An asparagine on a helix lay amid the modelled binding site, which also included a nonpolar patch, several arginines and a loop histidine. The target was a methylated-DNA-[protein]-cysteine S-methyltransferase DNA binding domain-containing protein from unclassified Chloroflexota, and the binder was an antibody Fv. All structures and binding outcomes described here were computed, not measured.

Target sequence: MARQRSFVEAVRAVVRDVGRGQIVSYGEVARRAGYPRAARAVGNVLANSLGLPWWRVVRANGELAAHSGEEQARRLRREGVTVRNGRCQPPGYSKSRTMRRLS

Starting design: VH: QVQLQQSGPRLVRPSQTLSLTCAISGDSISSSTGIWSWIRQSPSRGLEWLGRTWVFPGVDNKYAVSVESRITVNPDTSRNQFTLQLNSVTPEDTALYYCARLPGSGPFHNYKDYWGQGTLVTVSS VL: QSALTQPASVSGSPGQSITISCTGTSSDVGLGSKVHWYQQHPDKAPKVLLYETNKRASGVSSRFSGSKSGNTASLTISGLQAEDQADYHCQSKASDENIVFGGGTKLTVL

Here is the predicted structure of the unmutated complex.
Amino acid sequence: MARQRSFVEAVRAVVRDVGRGQIVSYGEVARRAGYPRAARAVGNVLANSLGLPWWRVVRANGELAAHSGEEQARRLRREGVTVRNGRCQPPGYSKSRTMRRLS
Amino acid sequence: QVQLQQSGPRLVRPSQTLSLTCAISGDSISSSTGIWSWIRQSPSRGLEWLGRTWVFPGVDNKYAVSVESRITVNPDTSRNQFTLQLNSVTPEDTALYYCARLPGSGPFHNYKDYWGQGTLVTVSS
Amino acid sequence: QSALTQPASVSGSPGQSITISCTGTSSDVGLGSKVHWYQQHPDKAPKVLLYETNKRASGVSSRFSGSKSGNTASLTISGLQAEDQADYHCQSKASDENIVFGGGTKLTVL
């Protein structure tokens, strides 16, 4: 058991580990960070961090961010994720093989 | 509509502690989208971010390196307000002080910024 | 503490276009950090004008646009109007979460 992480540090660690072509919901990030009711606050962490694959984080139903959705879509498509009408497949439809390698 | 109302003394003597309060209405300091900052402005340095408090889901404070040895930002959830304490002030701390909620990003964000009215604090003998 | 570099002043006549530059370093603007722009009228608090480099805040005219290249972000105001006379501040974020502002640019509409 390492030293206790702040919410910000925990969210950064979770998102940093989301691999190329993988997607995760804000709620799942919050849950993995140890703060399952803080999905809305995950966005603040992404906005205040550099070098995170923020585009791999979507709403639970696959919707992209309203304000950054075009750039998000371009980045996701570059990674092989299908995006149509501001929506990708809902998180949880990722390839099982790839998910295991991400740990 | 979110509003930030500042209060505190406008004259502080050198070596004393500068204390300001920012009261929030129209939103909760514990809002899941709230990051609450103090910023100051002077003719010589322009706008200078001093630090912020992040209350939900747990308190996490961050301060600018230039002042981190002297600054404390304290949230008060029962009064829906947050304070600035800047210790050991000098005349170089004379500035117009603002509290603010700066814009964020993401599908849950309110990109609208909110600023207090400003408090001109003079540090002088 | 490094501040982002802006020209101290810029002027233009109504109807013209002007550009205000904001130059940082490879550790902030050049690191891919998004840049925000704030407009500040006399005796008023700043208010976000553009966020994330090129996105307009609610109610901001399409006359305002933003771009970034290398270590420099730019705010362009086309069709200059008297009400655009104000101070303009850029803001970036360093990798350690510290927020850095530019020195500010006073725009005079002639």

The prefixes H: and L: mark the binder's heavy and light chains, and target residues have no prefix. Numbering is sequential along each chain. Each variant was made from, and compared with, the incumbent, the best design up to that point.

## Variant 1: L:Y51Q

L:Y51Q replaced a framework tyrosine that only grazed His67. It was predicted to stabilize the complex and was carried forward. The glutamine made no persistent target contact, but H:Asn110 now packed against His67 and H:Asp60 against Ser6, suggesting an indirect benefit.

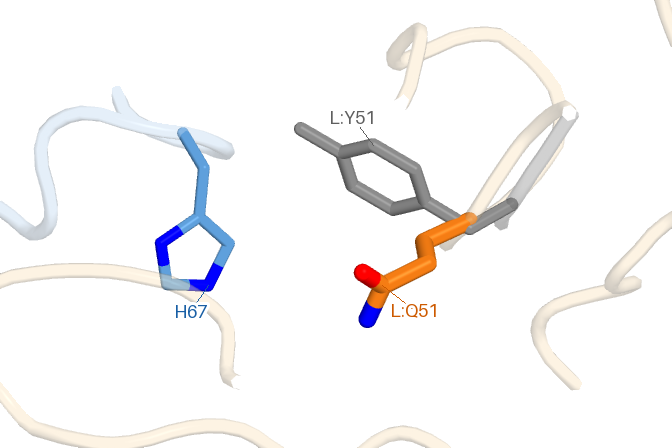
L:Y51Q near His67, with the old side chain in gray, the new one in orange and the target in blue. Dashes in these pictures mark polar contacts in a single prediction; only those that persist from model to model count as bonds in the text.

## Variant 2: H:G34L

In CDR-H1, H:G34L added a side chain to a glycine that brushed Asn44. The calculation disfavored it. Leucine engaged Asn44 no better, and although H:Trp54 gained Ala41, H:Pro57 lost Ala38 and H:Asp60 lost Ser6. The added bulk may have shifted the neighboring CDR-H2.

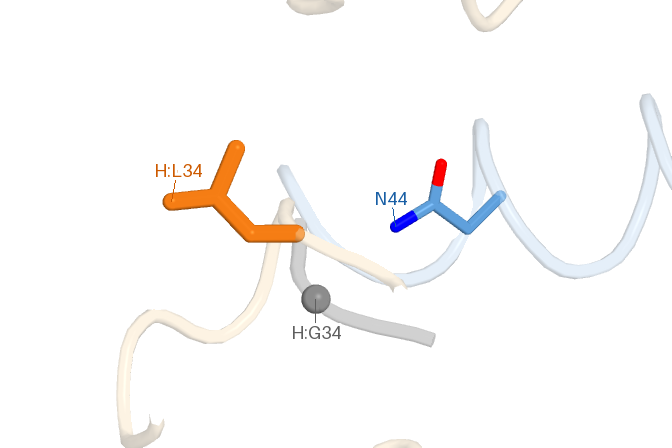
H:G34L beside Asn44.

## Variant 3: H:G104D

H:G104D altered a CDR-H3 glycine with no lasting target contact. The variant came out behind in the prediction. Aspartate only skimmed Asn44, Ala47 and Asn48, while L:Glu52 gained His67. A charge brought near these neutral residues may have shed water without finding a partner.

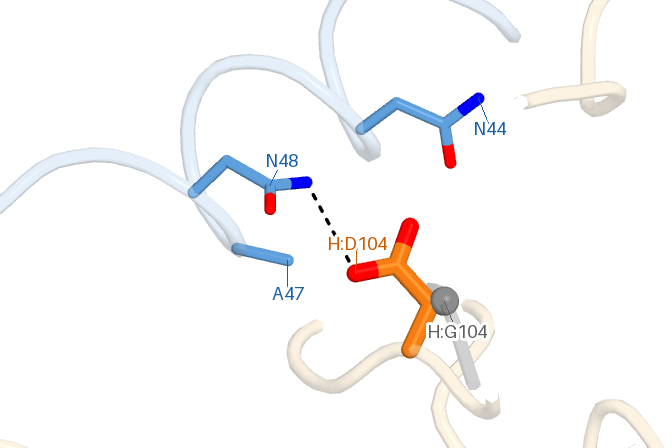
H:G104D with Asn44, Ala47 and Asn48.

## Variant 4: H:P57W

H:P57W replaced the CDR-H2 proline resting against Phe7, Tyr35 and Ala38. It was predicted to be strongly deleterious. No reliable pose emerged, so the new contacts were unknown, but tryptophan plausibly could not reproduce proline's compact fit or its restraint on the loop.

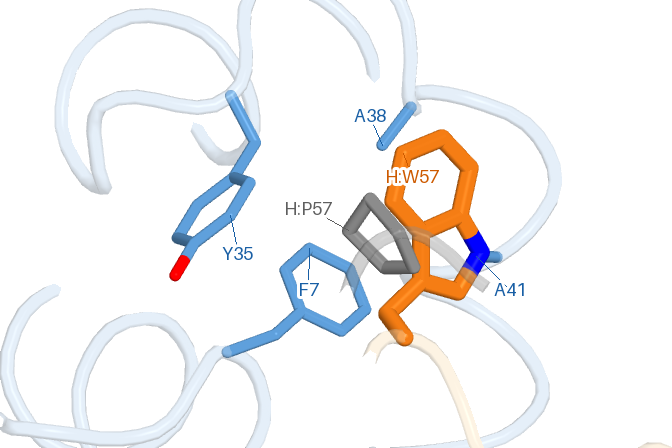
H:P57W with Phe7, Tyr35, Ala38 and Ala41.

## Variant 5: H:G106T

H:G106T changed a CDR-H3 glycine in marginal contact with His67. The replacement was computed to be favorable and joined the incumbent. Threonine packed against Gly43 and Asn44, and packing on Asn48 passed from L:Lys93 to H:Ile35 and H:Trp54. The new side chain probably covered helix surface left open by Gly43.

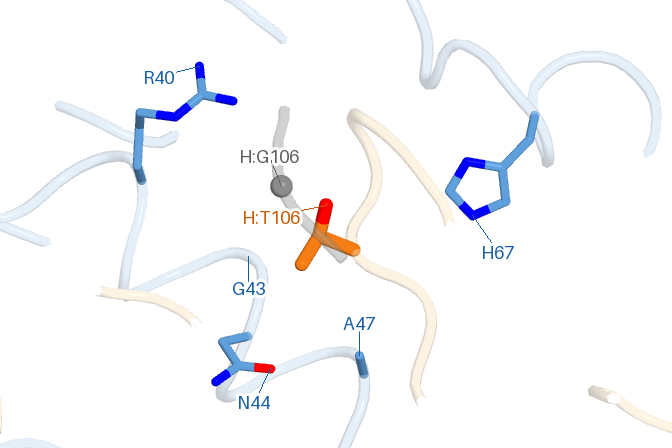
H:G106T with Arg40, Gly43, Asn44, Ala47 and His67.

## Variant 6: H:P57S

H:P57S put serine in place of the proline contacting Phe7, Tyr35 and Ala38. It was predicted to destabilize the complex greatly. Serine kept only Tyr35, adding a backbone hydrogen bond to it. Elsewhere, Arg12 lost its salt bridge to L:Asp96 and came near the like-charged H:Arg52. With both larger and smaller replacements disfavored, proline's rigid nonpolar ring appeared to matter.

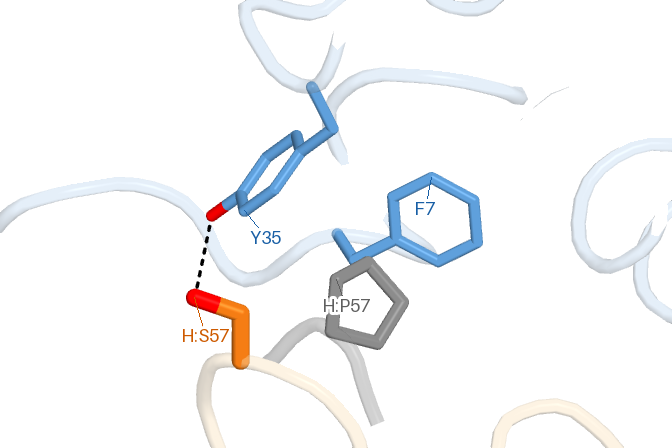
H:P57S with Phe7 and Tyr35, the old binder superimposed on the new pose.

## Variant 7: H:T106H

H:T106H exchanged the threonine lying against Gly43 and Asn44 for histidine. The change was predicted to be neutral, and threonine stayed. Histidine packed against Arg40 and Gly43 and hydrogen-bonded to the Arg40 backbone. Either side chain could apparently cover this stretch of helix.

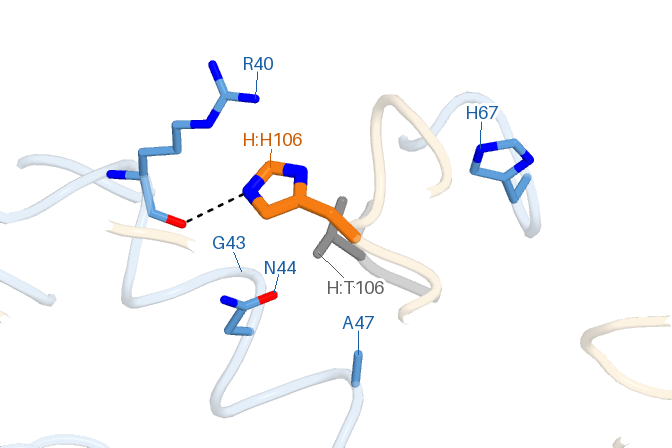
H:T106H with Arg40, Gly43, Asn44, Ala47 and His67.

## Variant 8: H:S32A

H:S32A removed the hydroxyl of a CDR-H1 serine that touched Ala41 and made a backbone hydrogen bond to Asn44. The variant came out level in the prediction and was not retained. Alanine packed against Arg40 instead and kept the hydrogen bond, suggesting that the hydroxyl contributed little.

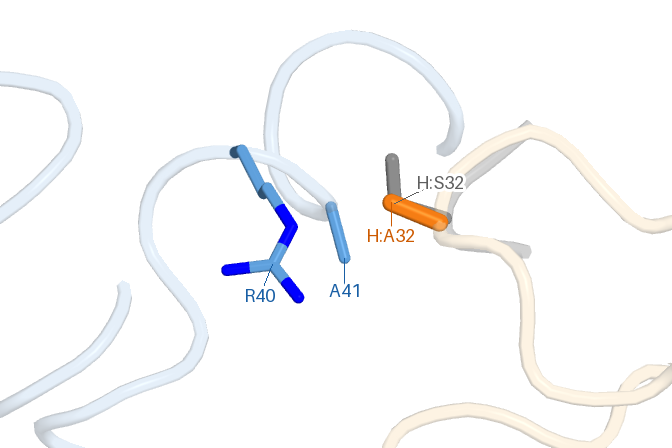
H:S32A beside Arg40 and Ala41.

## Variant 9: H:Y111D

H:Y111D replaced a CDR-H3 tyrosine that, in the incumbent, hydrogen-bonded to Asn44. It was computed to be unfavorable. Aspartate held no consistent target contact, presumably being too short to reach, and H:Ile35 and H:Trp54 both lost their packing on Asn48.

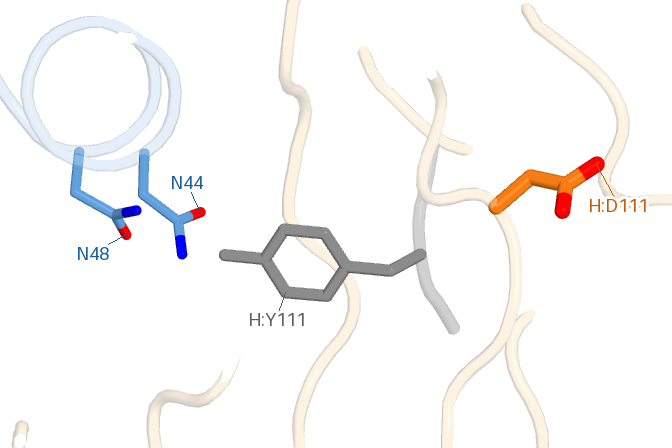
H:Y111D with Asn44 and Asn48.

## Variant 10: L:K93L

In CDR-L3, L:K93L replaced a lysine that hydrogen-bonded to the Asn48 backbone and lay against Leu50. The calculation favored this variant, which became the incumbent. Leucine packed along Asn48, Ser49 and Leu50. Among other shifts, H:Trp54 gained Phe7, H:Ile35 moved from Asn48 to Asn44, and H:Thr106 lost Gly43. Broader packing by an uncharged side chain probably outweighed the lost hydrogen bond.

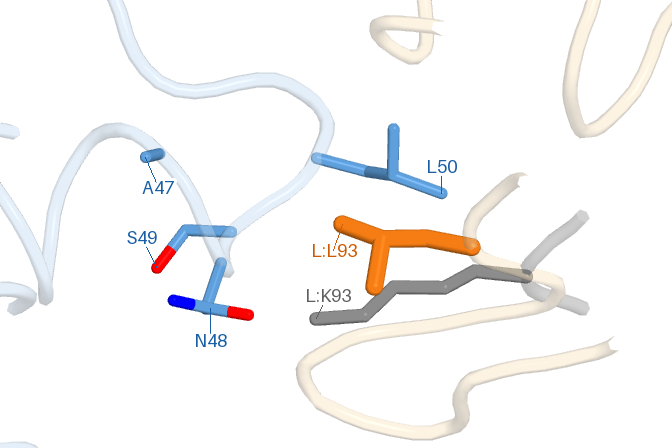
L:K93L with Ala47, Asn48, Ser49 and Leu50.

## Variant 11: L:E97K

L:E97K reversed the charge of a CDR-L3 glutamate that formed a salt bridge with Arg12 and a main-chain hydrogen bond with Asn48. The variant came out far behind in the prediction. Lysine still touched Arg12, but its positive charge sat close to both Arg12 and Arg16, likely turning attraction into repulsion.

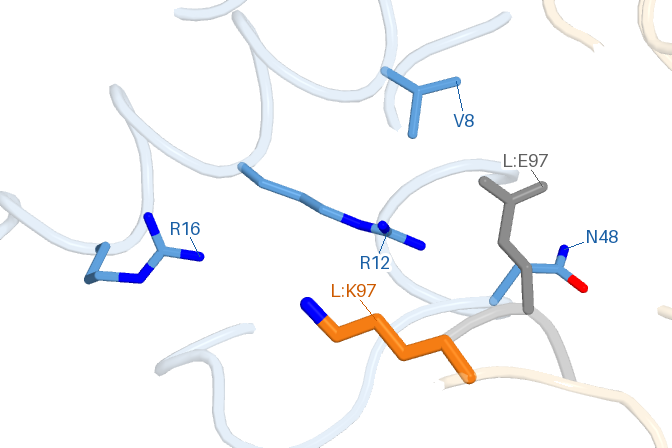
L:E97K with Val8, Arg12, Arg16 and Asn48.

## Variant 12: H:D60G

H:D60G removed a CDR-H2 side chain that rested on Ser6. It was predicted to be deleterious. Glycine had no stable target contact, and H:Pro57 lost Phe7, Tyr35 and Ala38, although H:Trp54 gained Ala41 and H:Phe56 gained Phe7. A more flexible loop may have unseated the proline.

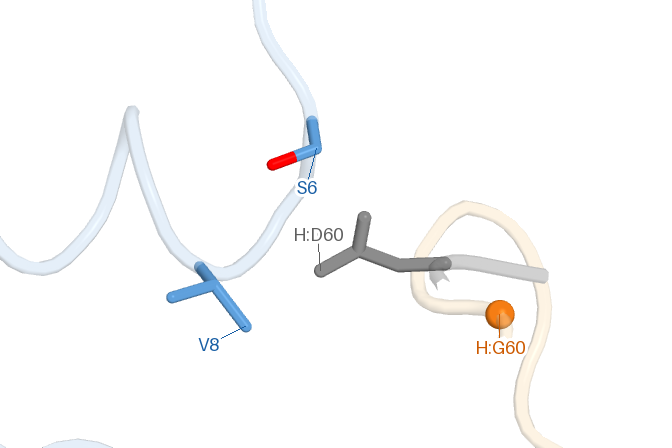
H:D60G near Ser6 and Val8.

## Variant 13: L:D96V

L:D96V replaced a CDR-L3 aspartate that packed and formed a salt bridge with Arg12, and also hydrogen-bonded to the Leu50 backbone. The calculation strongly disfavored it. Valine contacted only Asn48, and L:Leu93 lost Ser49. The likely cost was the carboxylate, whose two polar interactions valine could not supply.

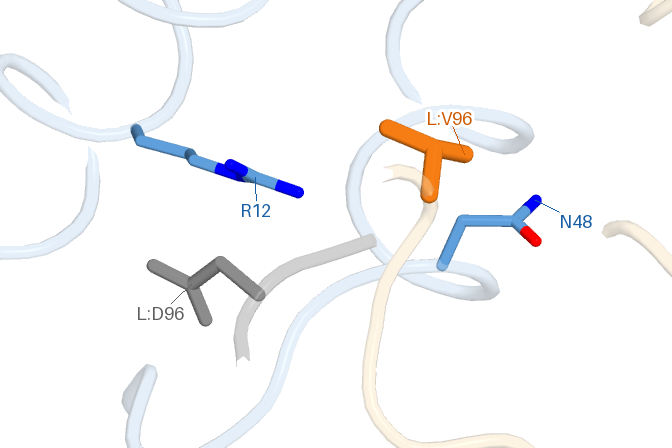
L:D96V with Arg12 and Asn48, the old binder superimposed on the new pose.

## Variant 14: H:W54P

H:W54P substituted proline for the CDR-H2 tryptophan spanning Phe7, Val8, Asn44 and Val45. It was predicted to destabilize the complex severely. The binder could not be placed with confidence. Loss of a broad ring bridging two helices, backbone distortion by proline, or both could have been responsible.

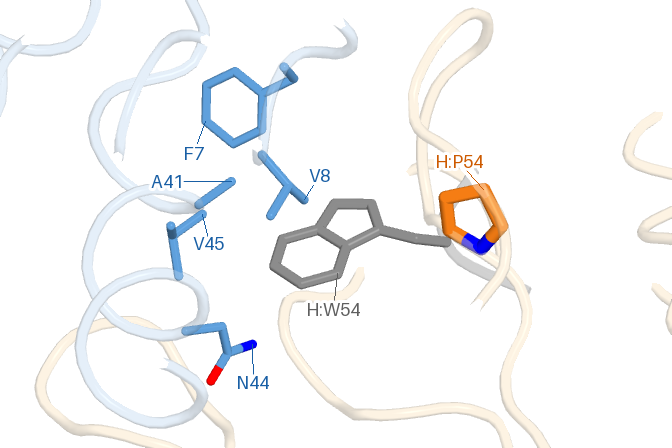
H:W54P with Phe7, Val8, Ala41, Asn44 and Val45, the variant superimposed on the earlier design's pose.

## Variant 15: L:D96F

L:D96F placed an aromatic ring where aspartate had engaged Arg12 and the Leu50 backbone. It was computed to be highly unfavorable. Phenylalanine merely brushed Arg12 and Asn48, and new contacts from H:Pro107 to Gly43, Ala65 and Ala66 did not compensate. As with valine, the result pointed to a need for the acidic group.

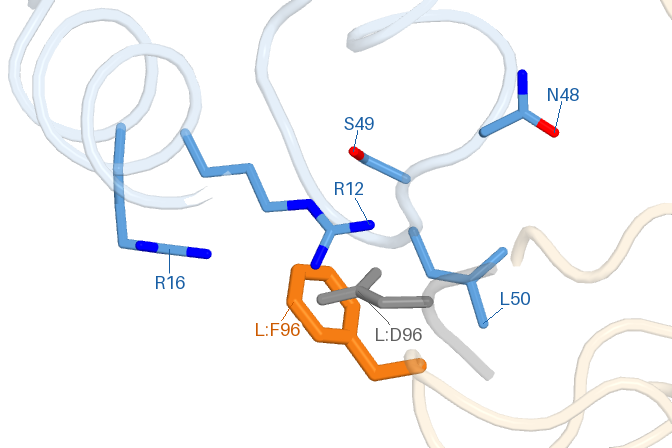
L:D96F with Arg12, Arg16, Asn48, Ser49 and Leu50.

## Variant 16: H:F108M

H:F108M replaced the CDR-H3 phenylalanine lying against Arg40 and Arg59. The variant came out behind in the prediction. Methionine packed against Tyr26 instead, while L:Lys34 gained a salt bridge with Glu71. A flat aromatic face probably suited the two arginines better than a flexible thioether did.

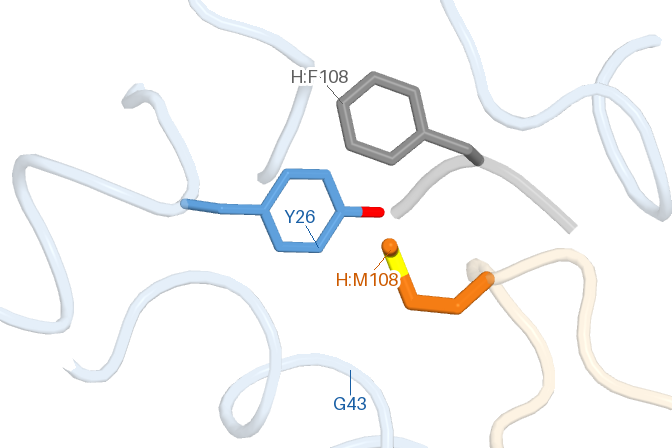
H:F108M with Tyr26 and Gly43, the old binder superimposed on the new pose.

## Variant 17: H:F56L

H:F56L exchanged the CDR-H2 phenylalanine covering Ala38 and Ala41 for leucine. It was predicted to be markedly deleterious. There was no trustworthy pose to explain this, though the shallow surface of two alanines may have called for a broad ring.

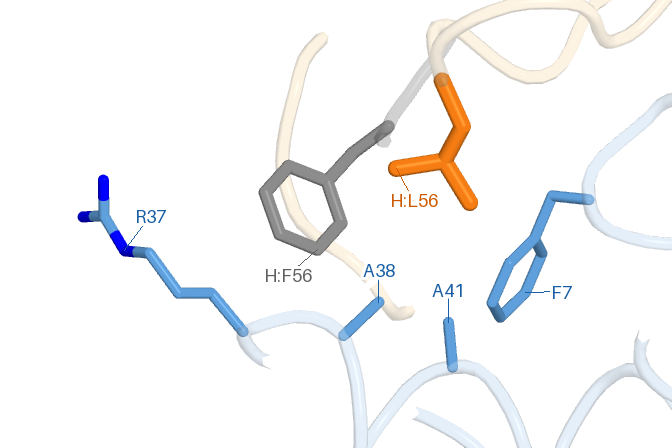
H:F56L with Phe7, Arg37, Ala38 and Ala41.

## Variant 18: H:F56V

H:F56V put valine in place of the same phenylalanine over Ala38 and Ala41. It was heavily disfavored by the calculation. The pose was again uncertain. Together, the two aliphatic replacements suggested that hydrophobicity was insufficient without the ring's reach or shape.

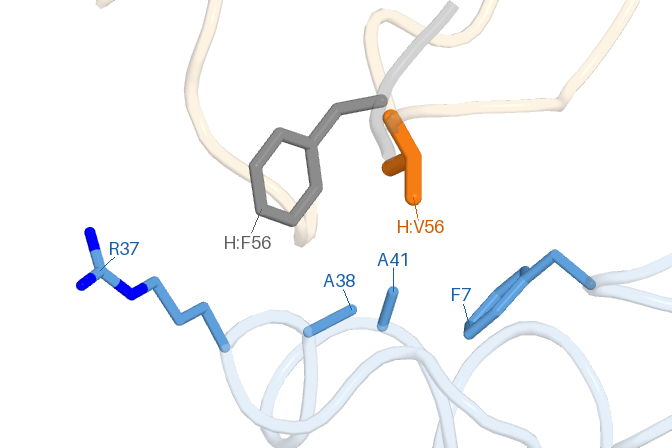
H:F56V with Phe7, Arg37, Ala38 and Ala41.

## The final design and the target's preferences

The best design combined L:Y51Q, H:G106T and L:K93L. It came out far ahead of the starting design in the prediction, with an interface modelled at moderate confidence.

Final design: VH: QVQLQQSGPRLVRPSQTLSLTCAISGDSISSSTGIWSWIRQSPSRGLEWLGRTWVFPGVDNKYAVSVESRITVNPDTSRNQFTLQLNSVTPEDTALYYCARLPGSTPFHNYKDYWGQGTLVTVSS VL: QSALTQPASVSGSPGQSITISCTGTSSDVGLGSKVHWYQQHPDKAPKVLLQETNKRASGVSSRFSGSKSGNTASLTISGLQAEDQADYHCQSLASDENIVFGGGTKLTVL

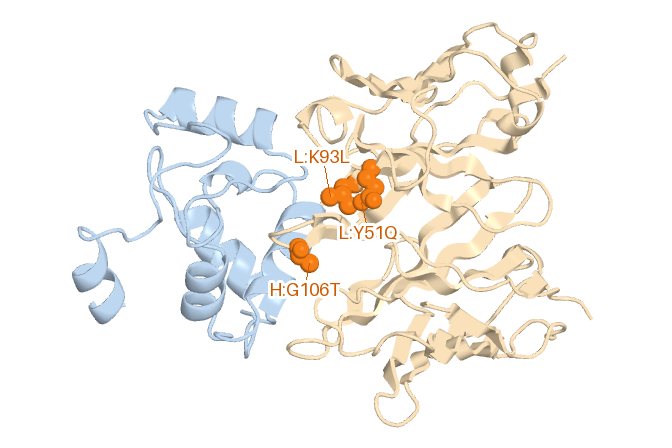
The whole final complex, with the target in pale blue, the binder in pale orange and side chains differing from the start as orange spheres.

The predictions depended most on two groups of residues. In CDR-H2, they favored the rings of H:Trp54, H:Phe56 and H:Pro57 over the largely nonpolar surface of Phe7, Val8, Tyr35, Ala38, Ala41 and Val45. In CDR-L3, they favored two acids, L:Asp96 and L:Glu97, facing Arg12.

Around these, the calculation preferred leucine at L:93 along Asn48 to Leu50, threonine or histidine over glycine at H:106, an aromatic ring at H:108 against Arg40 and Arg59, and glutamine over tyrosine at L:51. Serine and alanine served about equally at H:32. The predictions argued against shortening H:Tyr111 or H:Asp60, adding bulk at H:Gly34 or introducing an acid at H:Gly104. They argued most strongly against replacing the CDR-H2 rings or exchanging the acids beside Arg12 for nonpolar or positive side chains.